Engineer: I have a nanobody against a transcriptional regulator from Oceanicaulis, possibly just one domain of it. Both chains are numbered sequentially.

Target: MTQPAEAFRHPDRLKLCAFLSPLEEADFQSLKDFVGVSDALMSKHLKALESLGLVKTEKRKHEGRQRTWVSLTREGRAALTDHINHLKSLIDMAGS

Starting binder: QVQLQESGGGLVQAGGSLRLSCAASGSVSSIKIVGWYRQAPGKLRELVAAIKRDGTLFYADSVKGRFTISRDNAKNTVYLQMNSLKAEDTAVYYCNAYVVLNRRATTYWGQGTQVTVSS

Predicted complex (target, then binder):
């Protein structure tokens, strides 16, 4: 089991990565509202995921406002896909 | 660039009804979800109801069966019909739009409208 796959065992971290999967990026507020946690807890999750190379953050101006943008890295997208495929294989085994 | 304007709040007796409106302008074709949130004093803002572009609906357990979210695409307006109101429904209600444009997710908020339910 790789370190990225262990991150997905945390429900909030899996949820935020799943939110990002169809997107190039999302602002911090969109993620926080989706996951339903405090600023401090969201920042803690993002730091953990960033330290594993699964997400990256960037401060940029958008429509005249400074926003913190979050995206999945290439490694993060691959790790999430691998995690989902692993779950699918377990489901397939249960149905055979 | 989405602007949201809420209306329809006010004072109502317990058991009564109100209909909130959220009129959207700007890049409205990029809105994927419109949600109603509420915030009572000293509490975190909580999702009450939402409607997705594909028509999928979400309701918080505390309002299920009493509140109905709907949309008028011609007016770019989302409604929250609130029936059987209770004192615990007293809060500022905010309209929120989740927008995806060029694969970027951004949220926009209205200014809020006060709902007060008296006994």
């Amino acid at each position: 089991m790789t370190q990225p796959a262990e991150a997905f065992r945390h429900p909030d971290r899996l949820k935020l990565c799943a939110f990002l999967s169809p997107l190039e990026e999302a602002d911090f507020q969109s993620l926080k509202d989706f996951v339903g946690v405090s600023d401090a807890l969201m920042s803690k999750h993002l730091k953990a995921l960033e330290s594993l190379g699964l997400v990256k953050t960037e401060k940029r101006k958008h429509e005249g406002r400074q926003r913190t943008w979050v995206s999945l890295t290439r490694e993060g997208r691959a790790a999430l896909t691998d995690h989902i495929n692993h779950l699918k294989s377990l489901i397939d085994m249960a149905g055979s | 660039q989405v602007q949201l304007q809420e209306s329809g709040g006010g004072l109502v007796q317990a058991g009564g009804s109100l209909r909130l409106s959220c009129a959207a302008s700007g890049s409205v074709s990029s809105i994927k979800i419109v949600g109603w949130y509420r915030q009572a004093p000293g509490k975190l803002r909580e999702l009450v109801a939402a409607i997705k572009r594909d028509g999928t609906l979400f309701y918080a357990d505390s309002v299920k069966g009493r509140f109905t979210i709907s949309r008028d695409n011609a007016k770019n307006t989302v409604y929250l019909q609130m029936n059987s109101l209770k004192a615990e429904d007293t809060a500022v209600y905010y309209c929120n739009a989740y927008v995806v444009l060029n694969r970027r997710a951004t949220t926009y908020w209205g200014q809020g409208t006060q709902v007060t339910v008296s006994s």

How does the starting design sit?

Analyst: Mostly through its CDR3. Binder R103 and R104 lie along the target's L23–E25 stretch, where R104 forms a salt bridge with E25. Between them and the target's first helix, binder A105 pairs backbone to backbone with E25 and D27. Binder T107 reaches S30, Y98 rests on F19, and Y108 hydrogen-bonds to E63, with framework Q1 beside it. Poses and outcomes alike are computed, not measured: they are in silico predictions based on a model's interface score, so real binding remains unknown.

Engineer: The first trial is F58R, in CDR2. Is binding to the target preserved?

Analyst: F58 has no steady contact with the target in the reference. Binding is predicted to be preserved and improved, so F58R is carried forward. R58 makes no steady contact either; the only gain is binder W109 packing on target Q29. The contacts don't really explain the result.

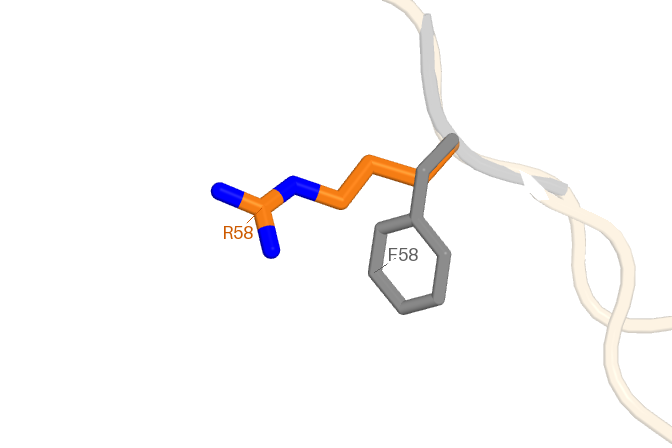
Close-up of F58R, with the old side chain in gray and the new one in orange; no target residue (blue) is close enough to be drawn. These views use one predicted model apiece and draw its polar contacts as dashes; a bond that most other predictions lack is treated as absent in the text.

Engineer: Next, T106V and Y108I together, both in CDR3. How do they alter the interaction?

Analyst: T106 packs on target R67 and W69, while Y108 hydrogen-bonds to E63 and packs on it. The interaction is predicted to be enhanced, and the pair joins the reference. V106 now covers D27, H62, R67 and W69, whereas I108 makes only slight contact. The broader nonpolar contact at 106 may outweigh the lost E63 bond, but the two mutations are not separated.

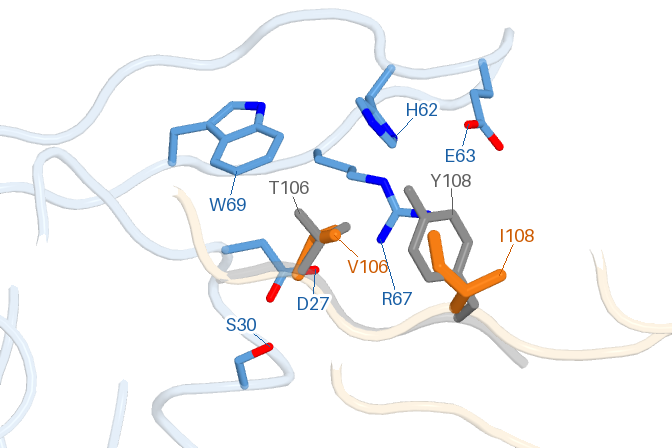
Close-up of T106V and Y108I, with target residues D27, S30, H62, E63, R67 and W69.

Engineer: Now R103N with V106Q. How does that compare with the reference?

Analyst: The side chain of R103 hydrogen-bonds to the backbone of target P22 and packs on L23, while its backbone pairs with E24 and E25. V106 has the contacts just described. The double mutant probably underperforms the reference, which stays. N103 keeps backbone pairing only with E24, and Q106 touches only D27 and W69. Losing a long, charged side chain beside acidic E24 may contribute, though the pair can't assign blame.

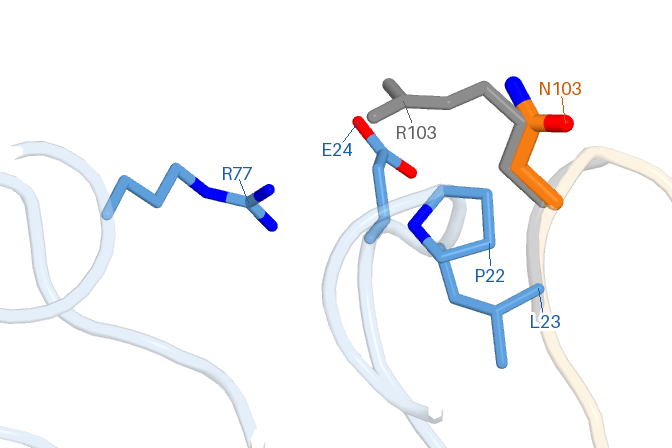
Close-up of R103N from the double mutant, with target residues P22, L23, E24 and R77.

Engineer: R103N again, this time with V106T. I'm worried it might wreck binding. Should I be?

Analyst: The same two residues are replaced, so the P22 bond and the valine's packing are again at stake. Yes, binding is predicted to worsen, and by a lot; the reference stands. The model doesn't settle on a reliable placement for this variant, so there are no new contacts to interpret.

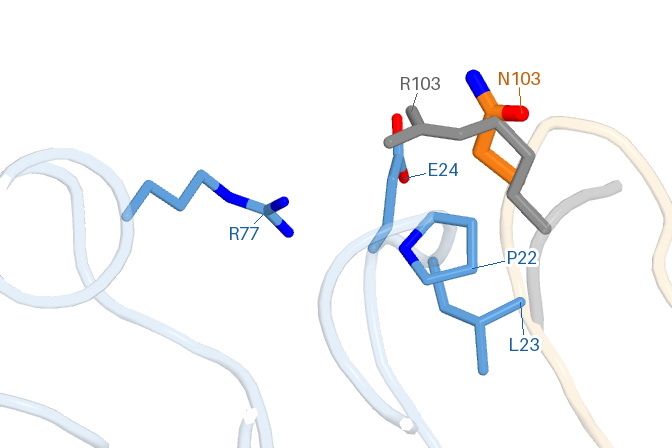
Close-up of R103N from the pair with V106T, with target residues P22, L23, E24 and R77.

Engineer: Suppose R103Y and T107V were present. Would this become a poorer binder of the target?

Analyst: R103 holds the P22 and L23 contacts. T107 is tied in more closely: its backbone hydrogen-bonds to target D27, S30 and R67, and its side chain bonds to S30. Yes, a much poorer one is predicted, and the reference is unchanged. Y103 keeps the backbone pairing but loses the P22 bond. V107 keeps its backbone bonds to D27 and R67 but loses both to S30, perhaps because valine has no hydroxyl to offer.

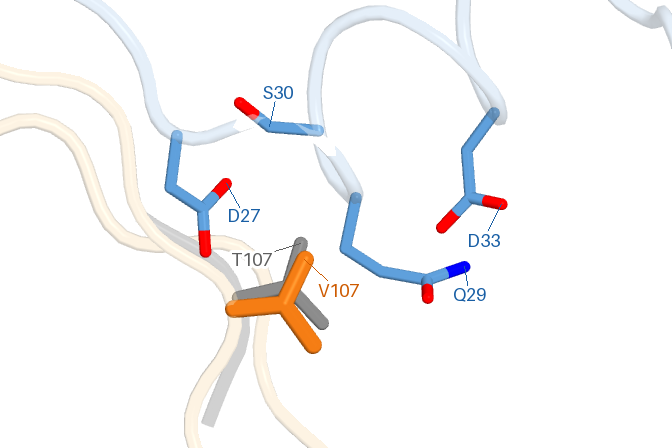
Close-up of T107V from the double mutant, with target residues D27, Q29, S30 and D33.

Engineer: And R103Y alone? Is binding preserved?

Analyst: The residue replaced is the same arginine, bonded to P22's backbone and lying near E24. No, binding is predicted to be reduced, though less severely than with T107V added, which suggests that the valine does further harm. The reference stays. Y103 still packs on L23 and E24 and keeps its backbone pairing, so the likely cost is the positive charge and the P22 bond.

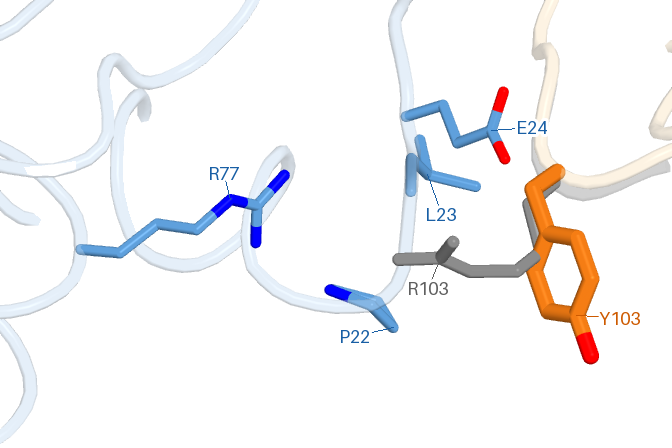
Close-up of R103Y, with target residues P22, L23, E24 and R77.

Engineer: Next come A105L and V106T. How do they alter the interaction?

Analyst: A105 is small, packs on target A26 and pairs through its backbone with E25 and D27. V106 covers D27, H62, R67 and W69. The interaction is predicted to be strongly diminished, so the reference holds. L105 touches more of the target, namely F19, L23, A26, S30 and F34, yet T106 keeps only W69. Binder Y98 also shifts from F19 to D33. The bulkier leucine may disturb its neighbors, but this pair doesn't separate the two changes.

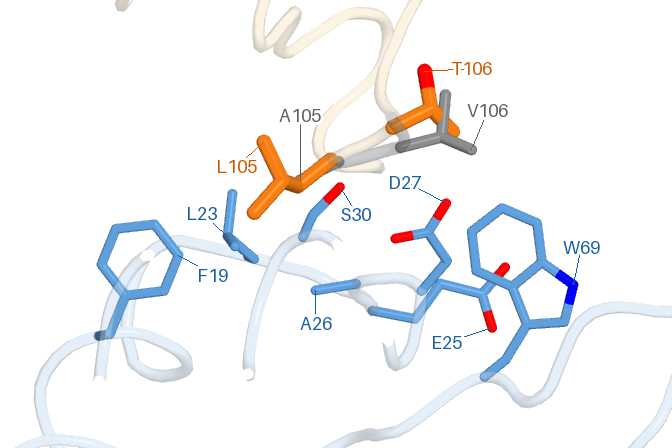
Close-up of A105L and V106T, with target residues F19, L23, E25, A26, D27, S30 and W69.

Engineer: What about V106N with T107I, compared with the reference?

Analyst: V106 brings its nonpolar packing, and T107 its bonds to D27, S30 and R67. The variant probably underperforms the reference by a wide margin, and isn't kept. No trustworthy pose emerges, so its contacts can't be read. Isoleucine, like valine, can't replace threonine's side-chain hydrogen bond, which may be part of the problem.

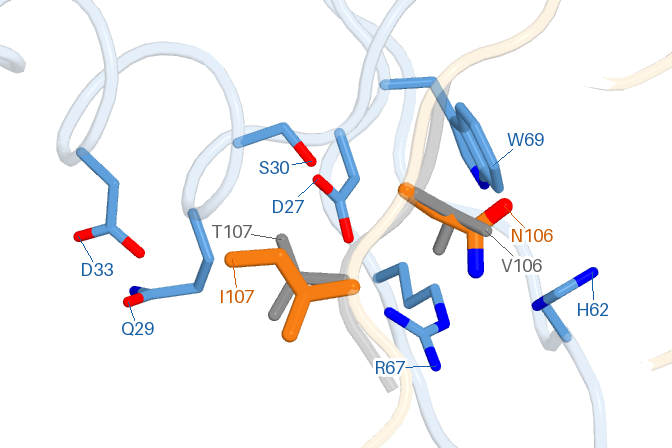
Close-up of V106N and T107I, with target residues D27, Q29, S30, D33, H62, R67 and W69.

Engineer: V100L, also in CDR3. I'm worried it might wreck binding. Should I be?

Analyst: V100 only grazes target L23. No, the mutation seems to leave predicted binding alone, and the reference is kept as it was. L100 grazes the same residue. One nonpolar side chain replaces another at the margin of the interface, so little change is unsurprising.

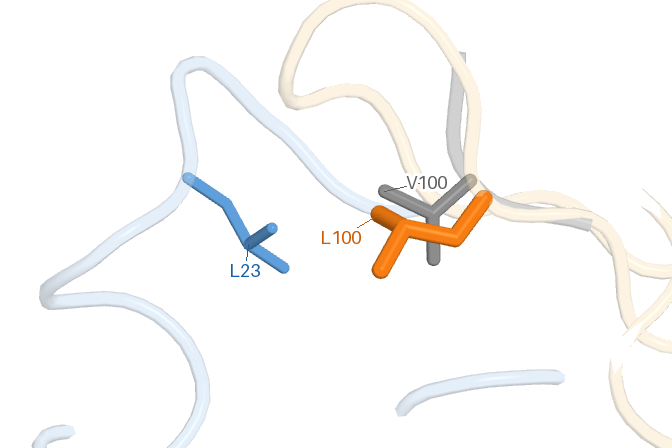
Close-up of V100L, with target residue L23.

Engineer: Suppose A105L were present by itself. A poorer binder?

Analyst: A105 again offers a small side chain against A26 and backbone pairing with E25 and D27. Yes, a far poorer one is predicted, so alanine stays. This isolates the leucine: it is damaging without any change at 106. The backbone pairing survives and L105 gains packing on F19, L23 and S30, but Y98 leaves F19 for D33. Size is the likely trouble, with the larger side chain competing for space around F19.

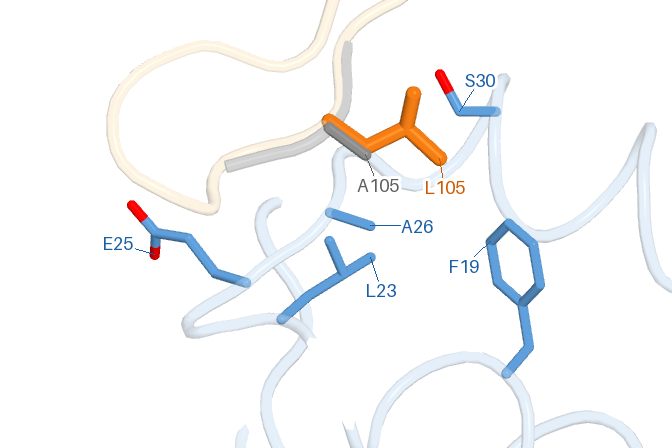
Close-up of A105L, with target residues F19, L23, E25, A26 and S30.

Engineer: A105L again, now with R104I. Is binding preserved?

Analyst: In the reference, R104 forms salt bridges with target E24 and E25, and A105 fills its tight spot by A26. No, binding is predicted to be greatly reduced, and the reference remains. I104 packs on E25 and W69 but can't form a salt bridge. As A105L is harmful alone, the share due to R104I stays unknown.

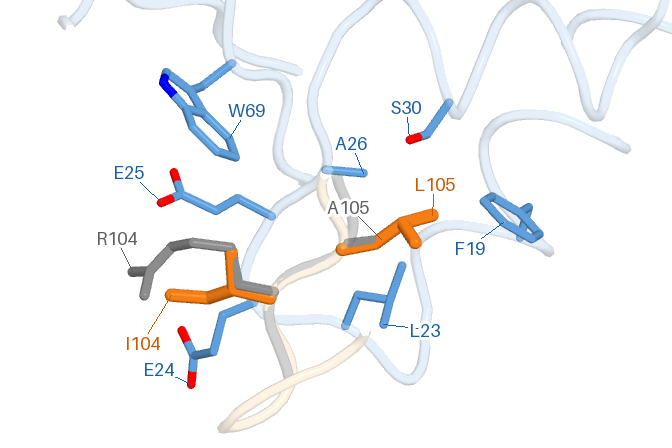
Close-up of A105L and R104I, with target residues F19, L23, E24, E25, A26, S30 and W69.

Engineer: Y98L, at the start of CDR3. How does it alter the interaction?

Analyst: Y98 packs on target F19 and S30. The interaction is predicted to be greatly enhanced, and Y98L enters the reference. L98 still packs on F19 and S30 and adds F34. Around it, binder I33 also reaches F34, and Y37 hydrogen-bonds to Q29 and D33. A compact nonpolar side chain probably suits the space between the two phenylalanines better, even though Q1 loses its contact with E63.

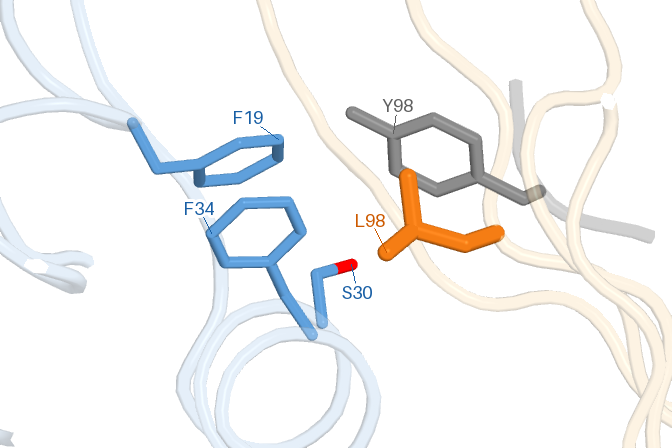
Close-up of Y98L, with target residues F19, S30 and F34.

Engineer: With that reference, R103K. How does it compare?

Analyst: R103 now forms a salt bridge with target E24, besides its side-chain bond to P22's backbone and its backbone pairing with E24. The variant probably matches the reference, which is retained. K103 keeps the pairing and the packing on E24, but the salt bridge and P22 bond are no longer seen. Keeping a positive charge near E24 may be enough.

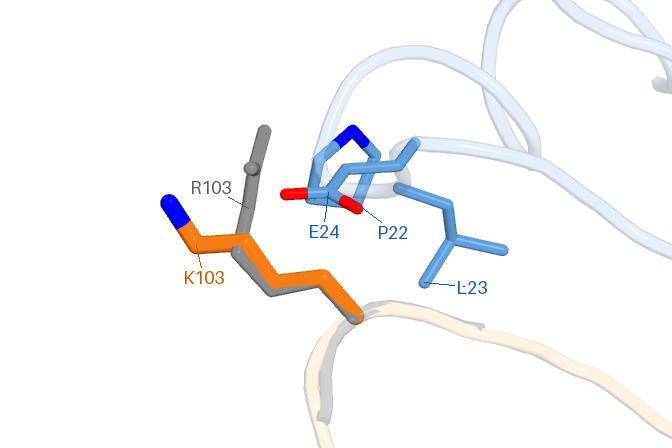
Close-up of R103K, with target residues P22, L23 and E24.

Engineer: V100L once more, in this new setting. I'm worried it might wreck binding. Should I be?

Analyst: V100 lies at the edge, brushing target F19 and L23. No, it seems to leave predicted binding alone, and valine stays. L100 packs a little more firmly on L23, but that extra nonpolar contact appears to count for little.

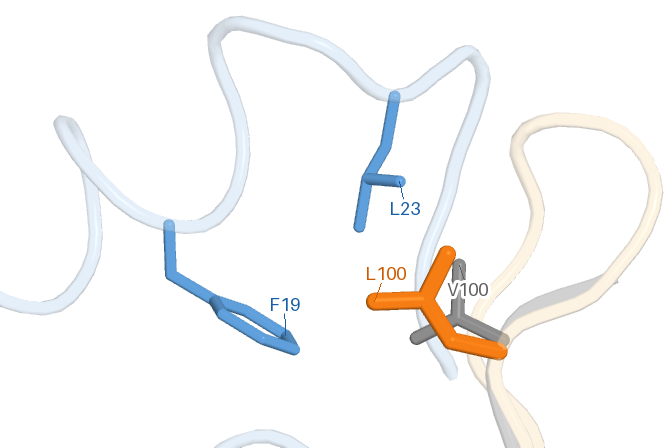
Close-up of V100L in the updated reference, with target residues F19 and L23.

Engineer: Suppose I33Y, in CDR1, were present. A poorer binder?

Analyst: I33 packs on target F34. No, about as good as before, by prediction, so the reference is unchanged. Y33 gives up F34 and instead hydrogen-bonds to D33. A polar contact seems to stand in for a nonpolar one.

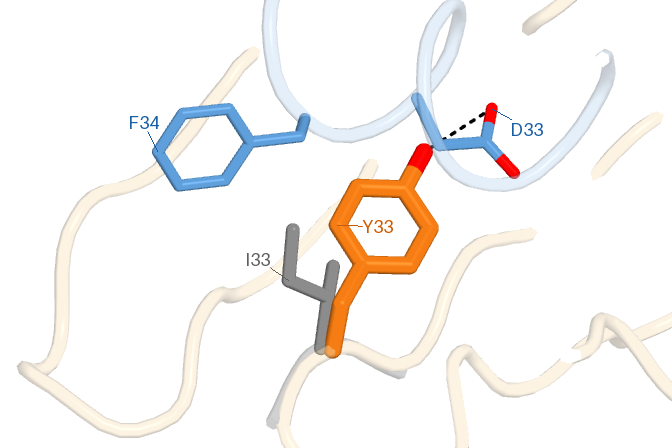
Close-up of I33Y, with target residues D33 and F34.

Engineer: V100I and V106E together. Is binding preserved?

Analyst: V100 brushes F19 and L23, while V106 packs on R67 and W69 and its backbone bonds to S30. Yes, binding is predicted to be essentially preserved; the reference stays. I100 packs on F19. E106 keeps the backbone bond and W69, and trades R67 packing for a hydrogen bond to H62, which may balance out.

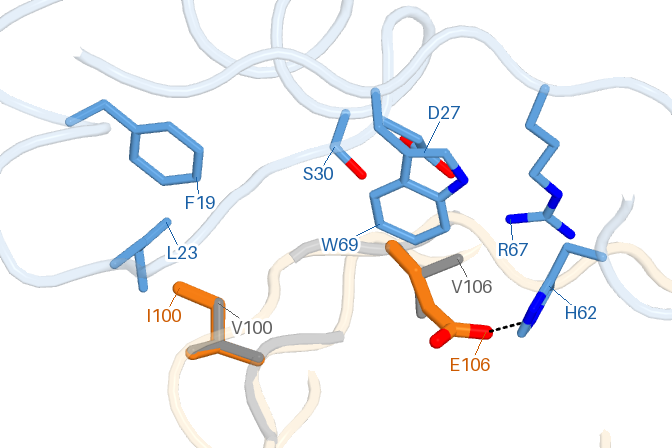
Close-up of V106E and V100I, with target residues F19, L23, D27, S30, H62, R67 and W69.

Engineer: T107Y. How does it alter the interaction?

Analyst: T107 bonds through its backbone to D27, S30 and R67, and through its side chain to S30. The interaction is predicted to be severely diminished, so threonine stays. Y107 gains a hydrogen bond to D33 but keeps only the R67 backbone bond. Binder I33 also loses F34, and R58 loses G36. Tyrosine is probably too large here.

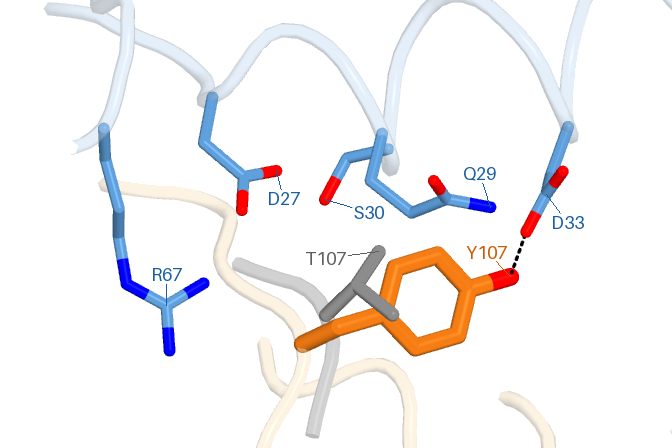
Close-up of T107Y, with target residues D27, Q29, S30, D33 and R67.

Engineer: Which design stands at the end?

Analyst: The one carrying F58R, T106V, Y108I and Y98L, predicted to be far better than the start.

Final binder: QVQLQESGGGLVQAGGSLRLSCAASGSVSSIKIVGWYRQAPGKLRELVAAIKRDGTLRYADSVKGRFTISRDNAKNTVYLQMNSLKAEDTAVYYCNALVVLNRRAVTIWGQGTQVTVSS

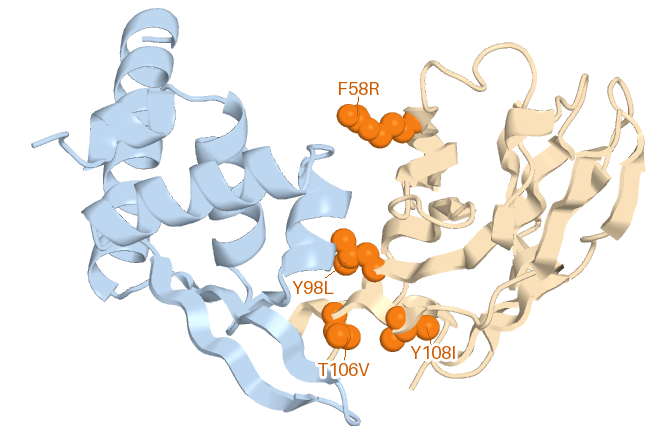
The whole final complex, with the target in pale blue, the binder in pale orange and the side chains that differ from the start as orange spheres.

Engineer: So what does this target want from a binder?

Analyst: The predictions favor a CDR3 that lies along target residues P22 to S30. Position 98 favors leucine over tyrosine, against F19 and F34. Position 103 favors a positive charge near E24: lysine holds level, tyrosine is worse, and asparagine appears only in losing pairs. R104 faces E24 and E25, so its charge looks useful, but its replacement was never tried alone. Position 105 should stay small, since leucine is harmful by itself. Position 107 favors threonine: tyrosine alone is very costly, and valine and isoleucine appear only in losing pairs.

Position 106 is less settled. Valine arrives in a winning pair and glutamate is tolerated alongside V100I, while glutamine, threonine and asparagine appear only in losing combinations. Positions 33 and 100 accept the changes tried. At 58, arginine is favored over phenylalanine, and in the final pose it does bond to G36's backbone. The main things to avoid are bulk at 105 or 107 and the loss of positive charge at 103. More contacts alone don't promise a better prediction, as A105L shows.